Side-chain swaps in a nanobody modelled against a bacterial N-acetyltransferase domain-containing protein

The target was a bacterial N-acetyltransferase domain-containing protein, with the sequence: MTKWEIRNFQKNNYSDIARIYQTGIDGKNATFQKEVPTFAVWDQKYLDACRFVVVEDSVTIGWAALLAFSAMPSYRGVAELSIYIDPTAAGKGIGTALMAHMISESEKAGFWTLQSLIFPENTASIALHKKFGFKTLCIHEKLGEMDGIFRDVALLERRSQLVGK

The starting nanobody, numbered sequentially along its chain and not by an antibody scheme, was: QVQLVESGGGMVQPGGSLRLSCAASGFIFSSSLYSWVRRAPGKGPEWVSTIVPIINMTSYADSVKGRFTISRDNAKNTLYLQMNSLKPEDTALYYCATLVEKDGIVRPHWGQGTQVTVSS

The two are predicted to dock like this:
């Protein structure tokens, strides 16, 4: 049986995270980013809480982390989710496990709403999110620009039934 | 110590039904999901179904949709797989799996499996 595991992020995971991020950039359906961030930029972007990696044979093959929705204290429990799976690890149940872990741990950490901004063309990511109870709130018409082309962005959101009742 | 014990396998005719059980014990109360995985003769592991107990969310492989139902008794920490309209290609060793957290590390943990054989 497969021996992958979910761990809290550590700095030595970043080289693999960068590789997975680059694959997402090259696919042009996962992110507006044109370049993989340095660790310092990535570290400042993502909240310290709820940073997870999936490791198999000492190689990181997936990661998930949260970005703050707003600096306002009223929104402290709202975060944007980033989740990336190495395409070579498809079919191992890793995306399902990582999403389930993130939802559980984010609720323990006090987050009451997770949002994701996803290209509609990324049907695999949308399907994963919907499986876990995210709802498509809207499609932002041509919200972002990449290489001279304006792209629609789906806003998906999950409201916790446990936190902030 | 974490233990998963599958039961309910056996021999059944095509079109028949079986209900598999997976009894969990130990420190898996923090588990966020349970899965069924099968291994047919000469093949690698194939994911069958997942349940996320806290939100009672289920998902299925295309090959079993409409025929198999995963469920869990939260009070007994027992996972079930109801298998209907069984086909010869469902013949496999069926494992239950869960995620176990220890010292900040989450790993899948597997039982020994229960054999399902669909034949005349």
């Amino acid at each position: 049986m497969t021996k992958w595991e979910i761990r809290n992020f550590q700095k030595n995971n970043y080289s693999d995270i960068a590789r997975i991020y680059q694959t997402g950039i090259d696919g042009k359906n996962a992110t507006f980013q044109k370049e993989v961030p340095t660790f310092a930029v990535w570290d400042q972007k993502y909240l310290d809480a709820c940073r997870f990696v999936v490791v198999e044979d000492s190689v990181t093959i997936g990661w998930a982390a949260l970005l703050a929705f707003s600096a306002m204290p009223s929104y402290r429990g709202v975060a944007e989710l980033s989740i990336y799976i190495d395409p070579t690890a498809a079919g191992k149940g890793i995306g399902t496990a990582l999403m389930a872990h993130m939802i559980s741990e984010s609720e323990k950490a006090g987050f009451w709403t997770l949002q994701s901004l996803i290209f509609p063309e990324n049907t695999a990511s949308i399907a994963l999110h919907k499986k876990f109870g995210f709802k498509t709130l809207c499609i932002h018409e041509k919200l972002g620009e990449m290489d001279g082309i304006f792209r629609d962005v789906a806003l998906l959101e999950r409201r916790s039934q446990l936190v902030g009742k | 110590q974490v233990q998963l014990v599958e039961s309910g396998g056996g021999m059944v005719q095509p079109g028949g039904s079986l209900r598999l059980s997976c009894a969990a014990s130990g420190f898996i109360f923090s588990s966020s999901l349970y899965s069924w995985v099968r291994r047919a003769p000469g093949k690698g592991p194939e994911w069958v179904s997942t349940i996320v107990p806290i939100i009672n969310m289920t998902s299925y492989a295309d090959s079993v949709k409409g025929r198999f139902t995963i469920s869990r008794d939260n009070a007994k920490n027992t996972l079930y797989l109801q298998m209907n309209s069984l086909k010869p290609e469902d013949t496999a060793l069926y494992y239950c799996a869960t995620l176990v957290e220890k010292d900040g590390i989450v790993r899948p943990h597997w039982g020994q499996g229960t054999q399902v054989t669909v034949s005349s």

All structures and outcomes described here were predicted computationally, not measured by experiment.

The first mutant combined M57K in CDR2 with L99V in CDR3, and the modelled interaction got stronger. The starting nanobody had no reliable placement on the target, whereas here K57 lay against target K131 and V99 grazed target W4 and A97. The shorter valine may have fitted better beside the tryptophan, although neither swap was tested alone. This mutant became the parent, the running best on which further swaps were made.

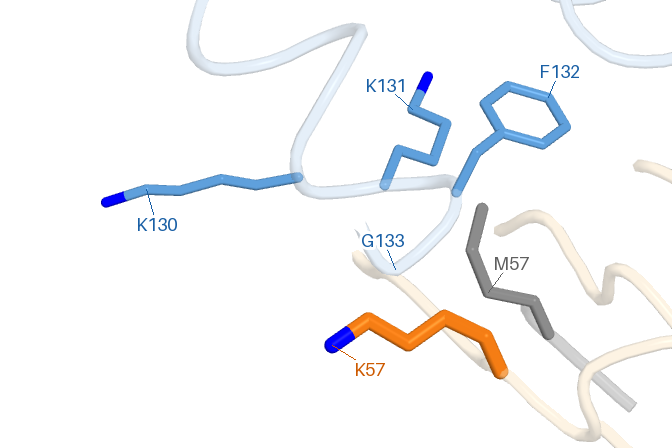
The M57K swap beside target K130, K131, F132 and G133, with the old side chain in gray, the new one in orange and target residues in blue. These views use one predicted model apiece and draw its polar contacts as dashes; the discussion ignores those that don't recur across predictions.

S32T/S59A/G104A, with a swap in each CDR, left computed binding about the same. Binder position 32 made no lasting contact as either residue, and A59 rested on target K131 as the serine had, suggesting that the hydroxyl was dispensable. A104 extended the glycine's faint contact with target I6 to R7 and N8, without evident benefit. The parent was kept.

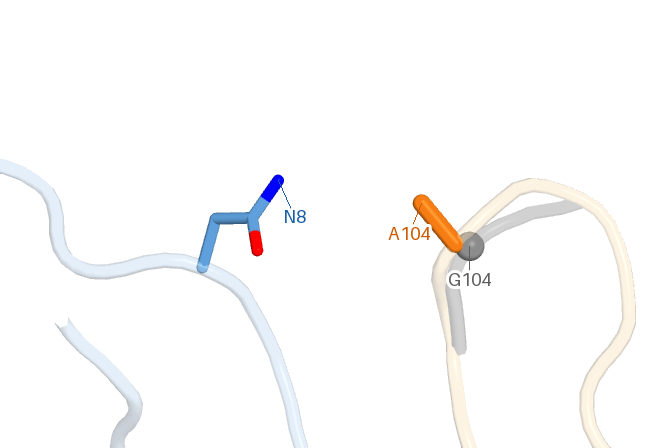
The G104A swap near target N8.

G104M, alone in CDR3, was predicted to be harmful. The glycine had only brushed target I6, but with methionine the nanobody could no longer be placed reliably. Since alanine had been tolerated in the preceding mutant, this part of the loop may have had room only for a small side chain. The swap was dropped.

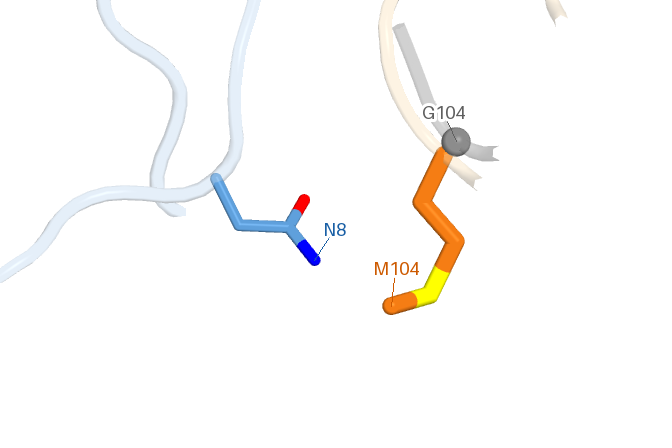
The G104M swap near target N8.

The CDR2 pair I55E/K57M was favored by the calculation. I55 had rested on target F132, while the glutamate only skimmed target Q161, and the return to methionine moved the contact of position 57 from target K131 to G133. These contacts did not explain the gain, as a nonpolar pairing had been exchanged for a marginal polar one. Both swaps passed into the new parent.

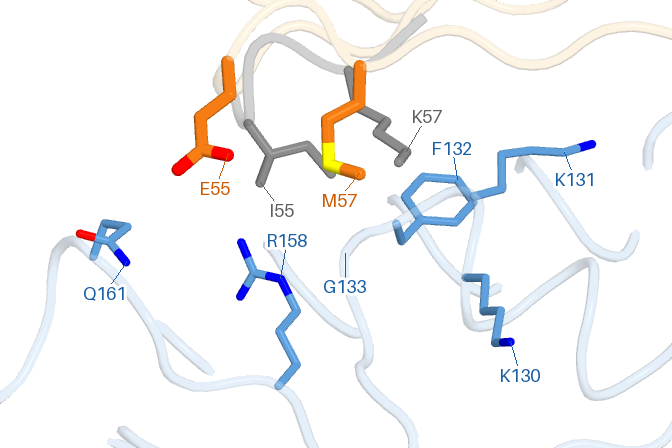
The I55E and K57M swaps with target K131, F132, G133, R158 and Q161.

With Y34M/E55G/V99L, computed binding went down sharply. In the parent, Y34 of CDR1 had no persistent target contact, E55 lightly met target Q161, and V99 just reached target W4 and A97; the mutant had no dependable binding mode. Restoring leucine may have crowded the tryptophan, or the other swaps may have loosened their loops, but these effects could not be separated. None was retained.

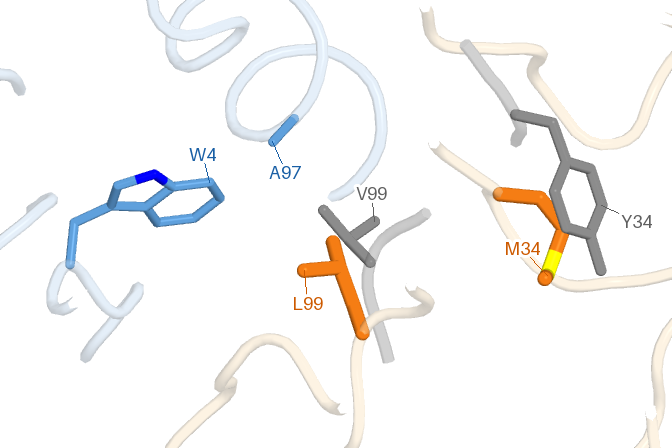
The V99L and Y34M swaps, shown with target W4 and A97.

L33N/M57Y/E101Y was strongly disfavored by the calculation. L33 in CDR1 had leaned on T96 in a target helix, M57 had lain against target G133, and E101 in CDR3 had sat near the similarly charged target E105. The mutant yielded no credible complex. Any relief of charge repulsion was presumably outweighed by a polar amide at position 33 or by the bulk of the new rings, and the parent stood.

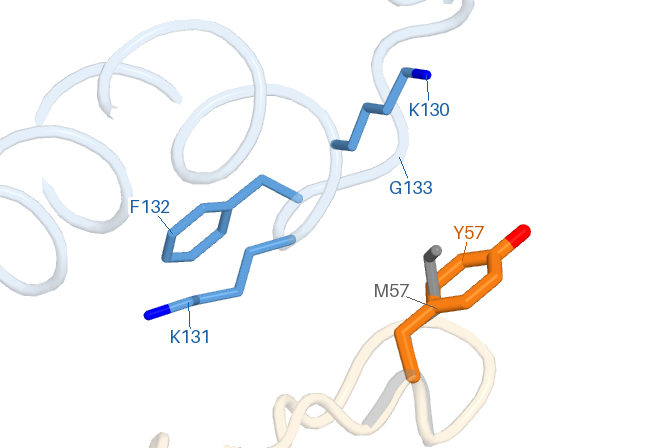
The M57Y swap, laid onto the parent's pose, beside target K130, K131, F132 and G133.

The modelled interaction became much weaker with L33T/T50N/P108L. Beforehand, L33 had met target T96, T50 in CDR2 had grazed target T96 and K131, and P108 in CDR3 had rested on target W4. Afterwards the nanobody's position was uncertain. Proline both stiffens a loop and sits well against aromatic rings, so its loss was one plausible cause, and the smaller, more polar residue 33 was another. The mutant was set aside.

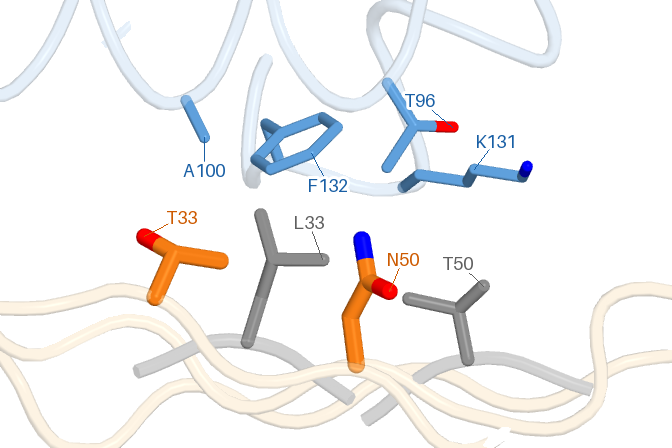
The L33T and T50N swaps with target T96, A100, K131 and F132.

V99E/R107K, both in CDR3, was expected to hurt considerably. R107 had lain along target E5 and formed a salt bridge with it, despite the nearby positive charge of target R7, while V99 had bordered target W4 and A97. No trustworthy arrangement remained. A carboxylate may have been unwelcome beside those nonpolar residues, and lysine, though still positive, lacks arginine's reach and broad hydrogen-bonding head. The parent was unchanged.

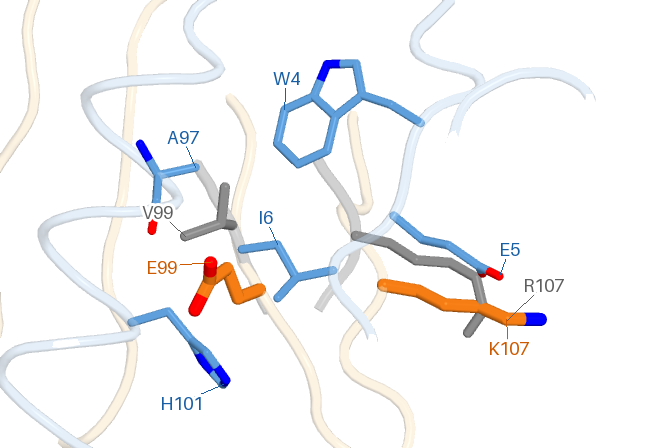
The V99E and R107K swaps with target W4, E5, I6, A97 and H101.

E101Q/R107I also lowered computed binding steeply. Glutamine removed the negative charge near target E105, but isoleucine could not replace the arginine's salt bridge to target E5, and the model settled on no clear complex. Together with the preceding mutant, this suggested a need for arginine at binder position 107, though a second swap clouded each comparison. Neither change was kept.

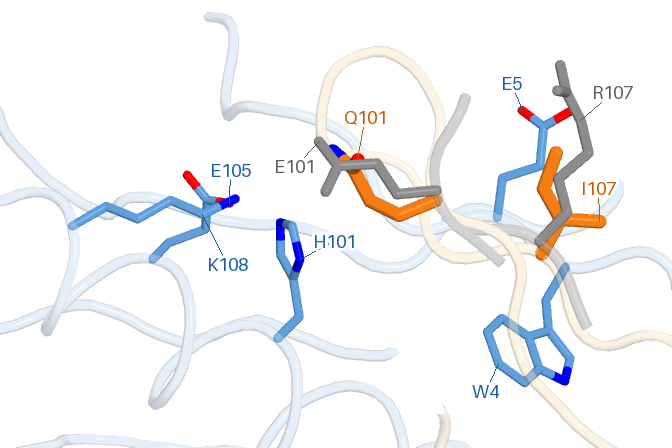
The E101Q and R107I swaps, laid onto the parent's pose, with target W4, E5, H101, E105 and K108.

E55G/V99L/K102R was predicted to be very harmful. K102 in CDR3 had made no stable contact, and the light touches of E55 on target Q161 and V99 on target W4 and A97 gave way to an unresolved interface. E55G and V99L had now appeared together in two heavily disfavored mutants, which cast suspicion on that pair without distinguishing between them. The parent again remained.

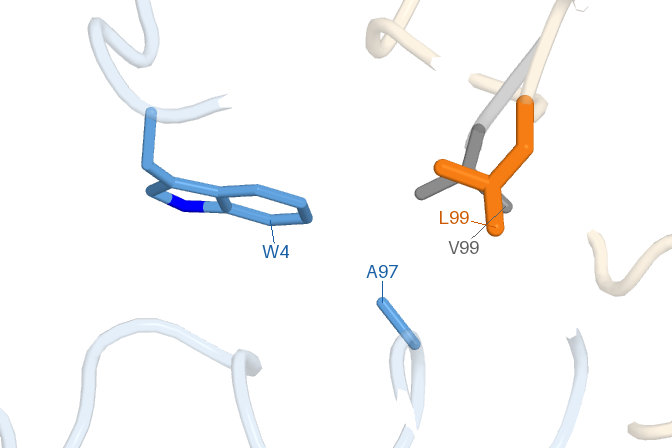
The V99L swap beside target W4 and A97.

Computed binding went up with I28T/L33Y/M57K. Where leucine had reached only target T96, Y33 covered T96, A97 and A100, plausibly because a broad ring could lie across these small helical side chains. K57 kept the contact with target G133 and added K131, and binder I54 came to rest on target L162. Position 28 in CDR1 had no lasting contact before or after. The tyrosine offered an attractive explanation but was not isolated, and all three swaps entered the new parent.

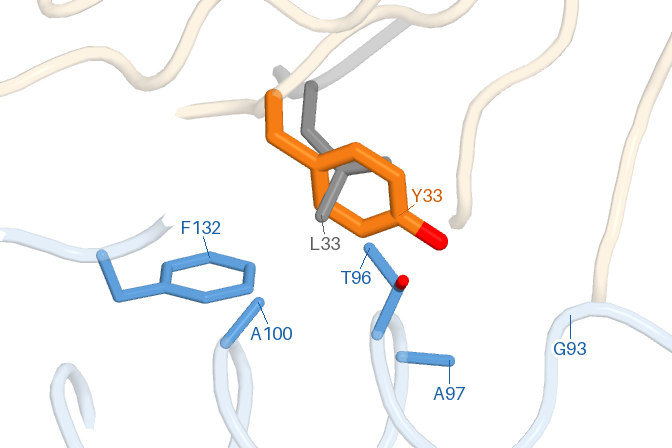
The L33Y swap with target G93, T96, A97, A100 and F132.

The single swap E55I strengthened the modelled interaction. In this parent the glutamate had pressed against target Q161 and hydrogen-bonded to it; isoleucine instead met target F132, which binder Y33 now also reached. Contacts of binder K57 with target G133 and of binder W110 with target T2 were lost. Nonpolar cover for the phenylalanine apparently outweighed these losses. The opposite swap had been favored earlier alongside K57M, so the preference may have depended on the residues at binder positions 33 and 57. This mutant became the parent.

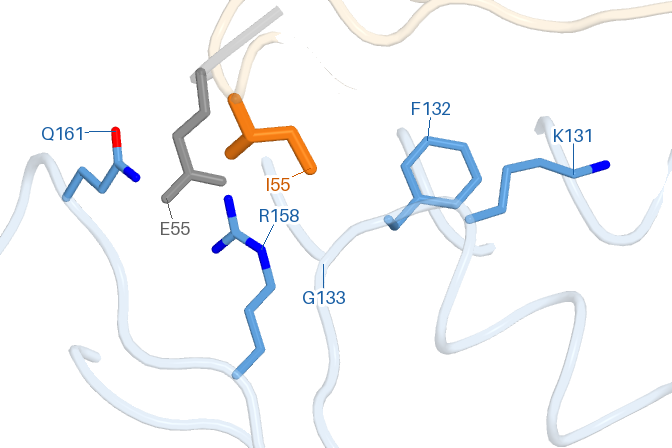
The E55I swap with target K131, F132, G133, R158 and Q161.

I54D/S59K, in CDR2, was disfavored by the calculation. The aspartate lost the isoleucine's contact with target L162 and found no steady partner, while K59 lay more fully against target K131 than the serine had. The cost may have come from giving up a nonpolar contact, from bringing two positive charges together, or from both. The swaps were not carried forward.

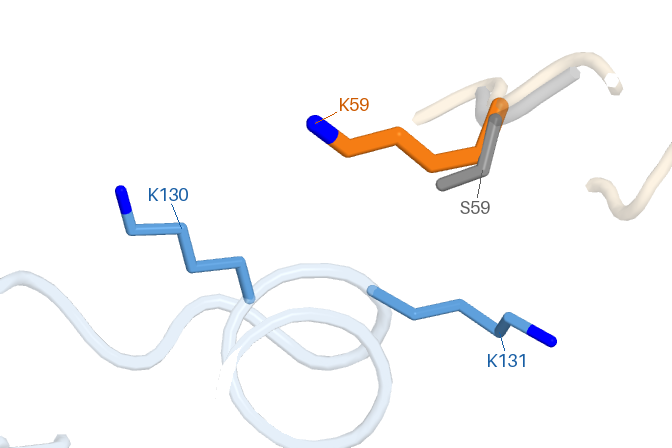
The S59K swap beside target K130 and K131.

Y33R/V52K/I55L made the modelled interaction far weaker. All three original side chains had gathered around target F132, with Y33 also spanning target T96, A97 and A100, and the mutant could not be positioned with any certainty. Two positive charges probably suited this largely nonpolar patch poorly, although the altered branching at position 55 could also have contributed. The parent was retained.

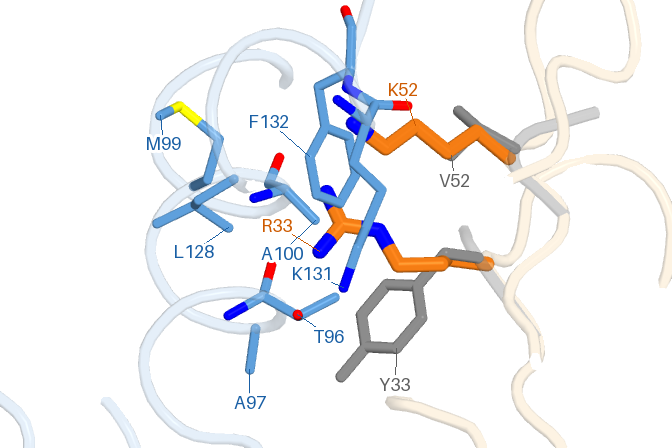
The Y33R and V52K swaps, laid onto the parent's pose, with target T96, A97, A100, L128, K131 and F132.

T50W/V106T/P108F was expected to hurt severely. T50 had sat against target K131 and P108 against target W4, while V106 in CDR3 had contacted target I6 and H101 and made a backbone-to-backbone hydrogen bond with I6, in a target strand. No reliable complex emerged. The large aromatic residues may have overfilled their sites, and threonine, although shaped like valine, would have put a hydroxyl where a methyl group had been. The mutant was discarded.

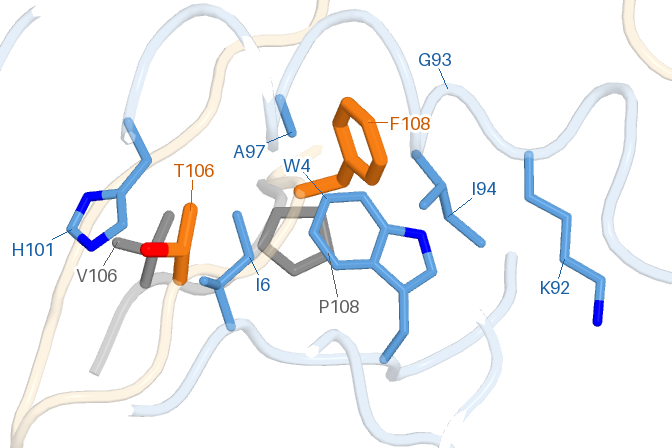
The V106T and P108F swaps, laid onto the parent's pose, with target W4, I6, G93, A97 and H101.

For S59D/V106Y/R107Y, computed binding fell a long way. The parent's slight contact from S59 to target K131, the fit of V106 against target I6 and H101, and the salt bridge from R107 to target E5 gave way to an ill-defined arrangement. Any attraction between the aspartate and target K131 was apparently insufficient to offset two bulky rings along the target strand and the loss of the arginine's charge. The parent stayed in place.

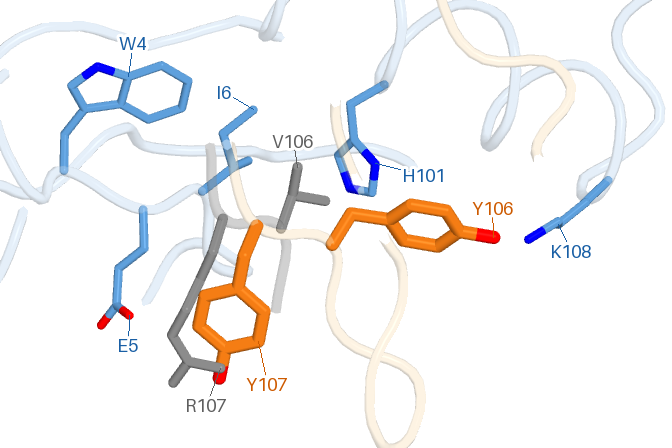
The V106Y and R107Y swaps, laid onto the parent's pose, with target W4, E5, I6, H101 and K108.

Y33L/N56D was predicted to be highly harmful. The complex remained well defined, but L33 held only target T96 and F132, giving up A97 and A100, and binder I54 lost target L162. Closer contacts of binder S59 with target K131 and binder R107 with target E5 did not compensate. Position 56 in CDR2 had no consistent contact in either form, which pointed to the loss of the ring, although an effect of the added charge could not be excluded. Neither swap was adopted.

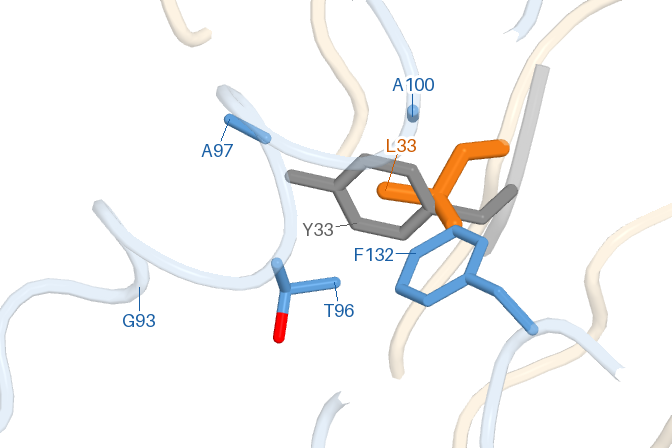
The Y33L swap with target G93, T96, A97, A100 and F132.

The best design overall was therefore the parent produced by E55I. With position 55 back at its original isoleucine, it differed from the start by I28T/L33Y/M57K/L99V, and its predicted binding was far stronger, with a well-defined interface.

Its sequence was: QVQLVESGGGMVQPGGSLRLSCAASGFTFSSSYYSWVRRAPGKGPEWVSTIVPIINKTSYADSVKGRFTISRDNAKNTLYLQMNSLKPEDTALYYCATVVEKDGIVRPHWGQGTQVTVSS

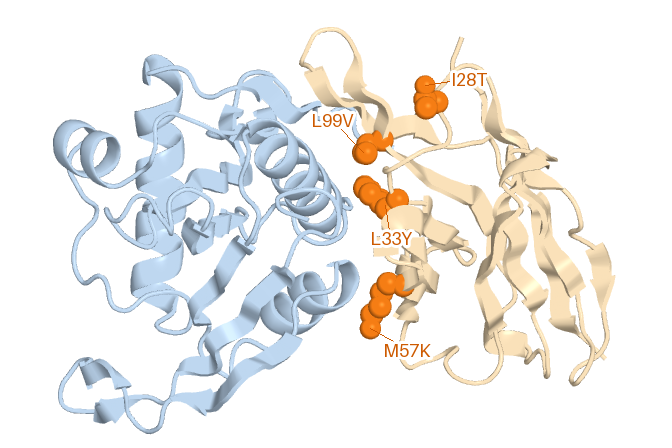
The whole final complex, with the target in pale blue, the nanobody in pale orange and the side chains that differ from the start as orange spheres.

Taken together, the predictions favored a binder that engaged two parts of the target. At the helical surface formed by target T96, A97, A100 and F132, they favored a broad aromatic residue at binder position 33, with nonpolar V52 and I55 also covering F132. Around this patch, binder I54 met target L162, and binder T50 and framework W47 lay against target K131. Along the target's N-terminal segment, the favored CDR3 placed I105 against target E5 and R7, a compact V106 against target I6 and H101 with a backbone hydrogen bond to I6, R107 in a salt bridge with target E5, and P108 on target W4. Framework Y95 and W110 of the binder covered target M1.

The calculation also appeared to prefer valine at binder position 99 and a small residue at 104. It disfavored mutants that brought charge to positions 33, 52 or 54, shrank residue 33, added bulk at 50, 104, 106 or 108, or replaced R107. Only the preferences for isoleucine over glutamate at 55 and glycine over methionine at 104 rested on single swaps. The others were inferred from combinations, and together they pointed to close nonpolar cover for target F132 and its neighboring helix, joined to a compact CDR3 that kept an arginine beside target E5.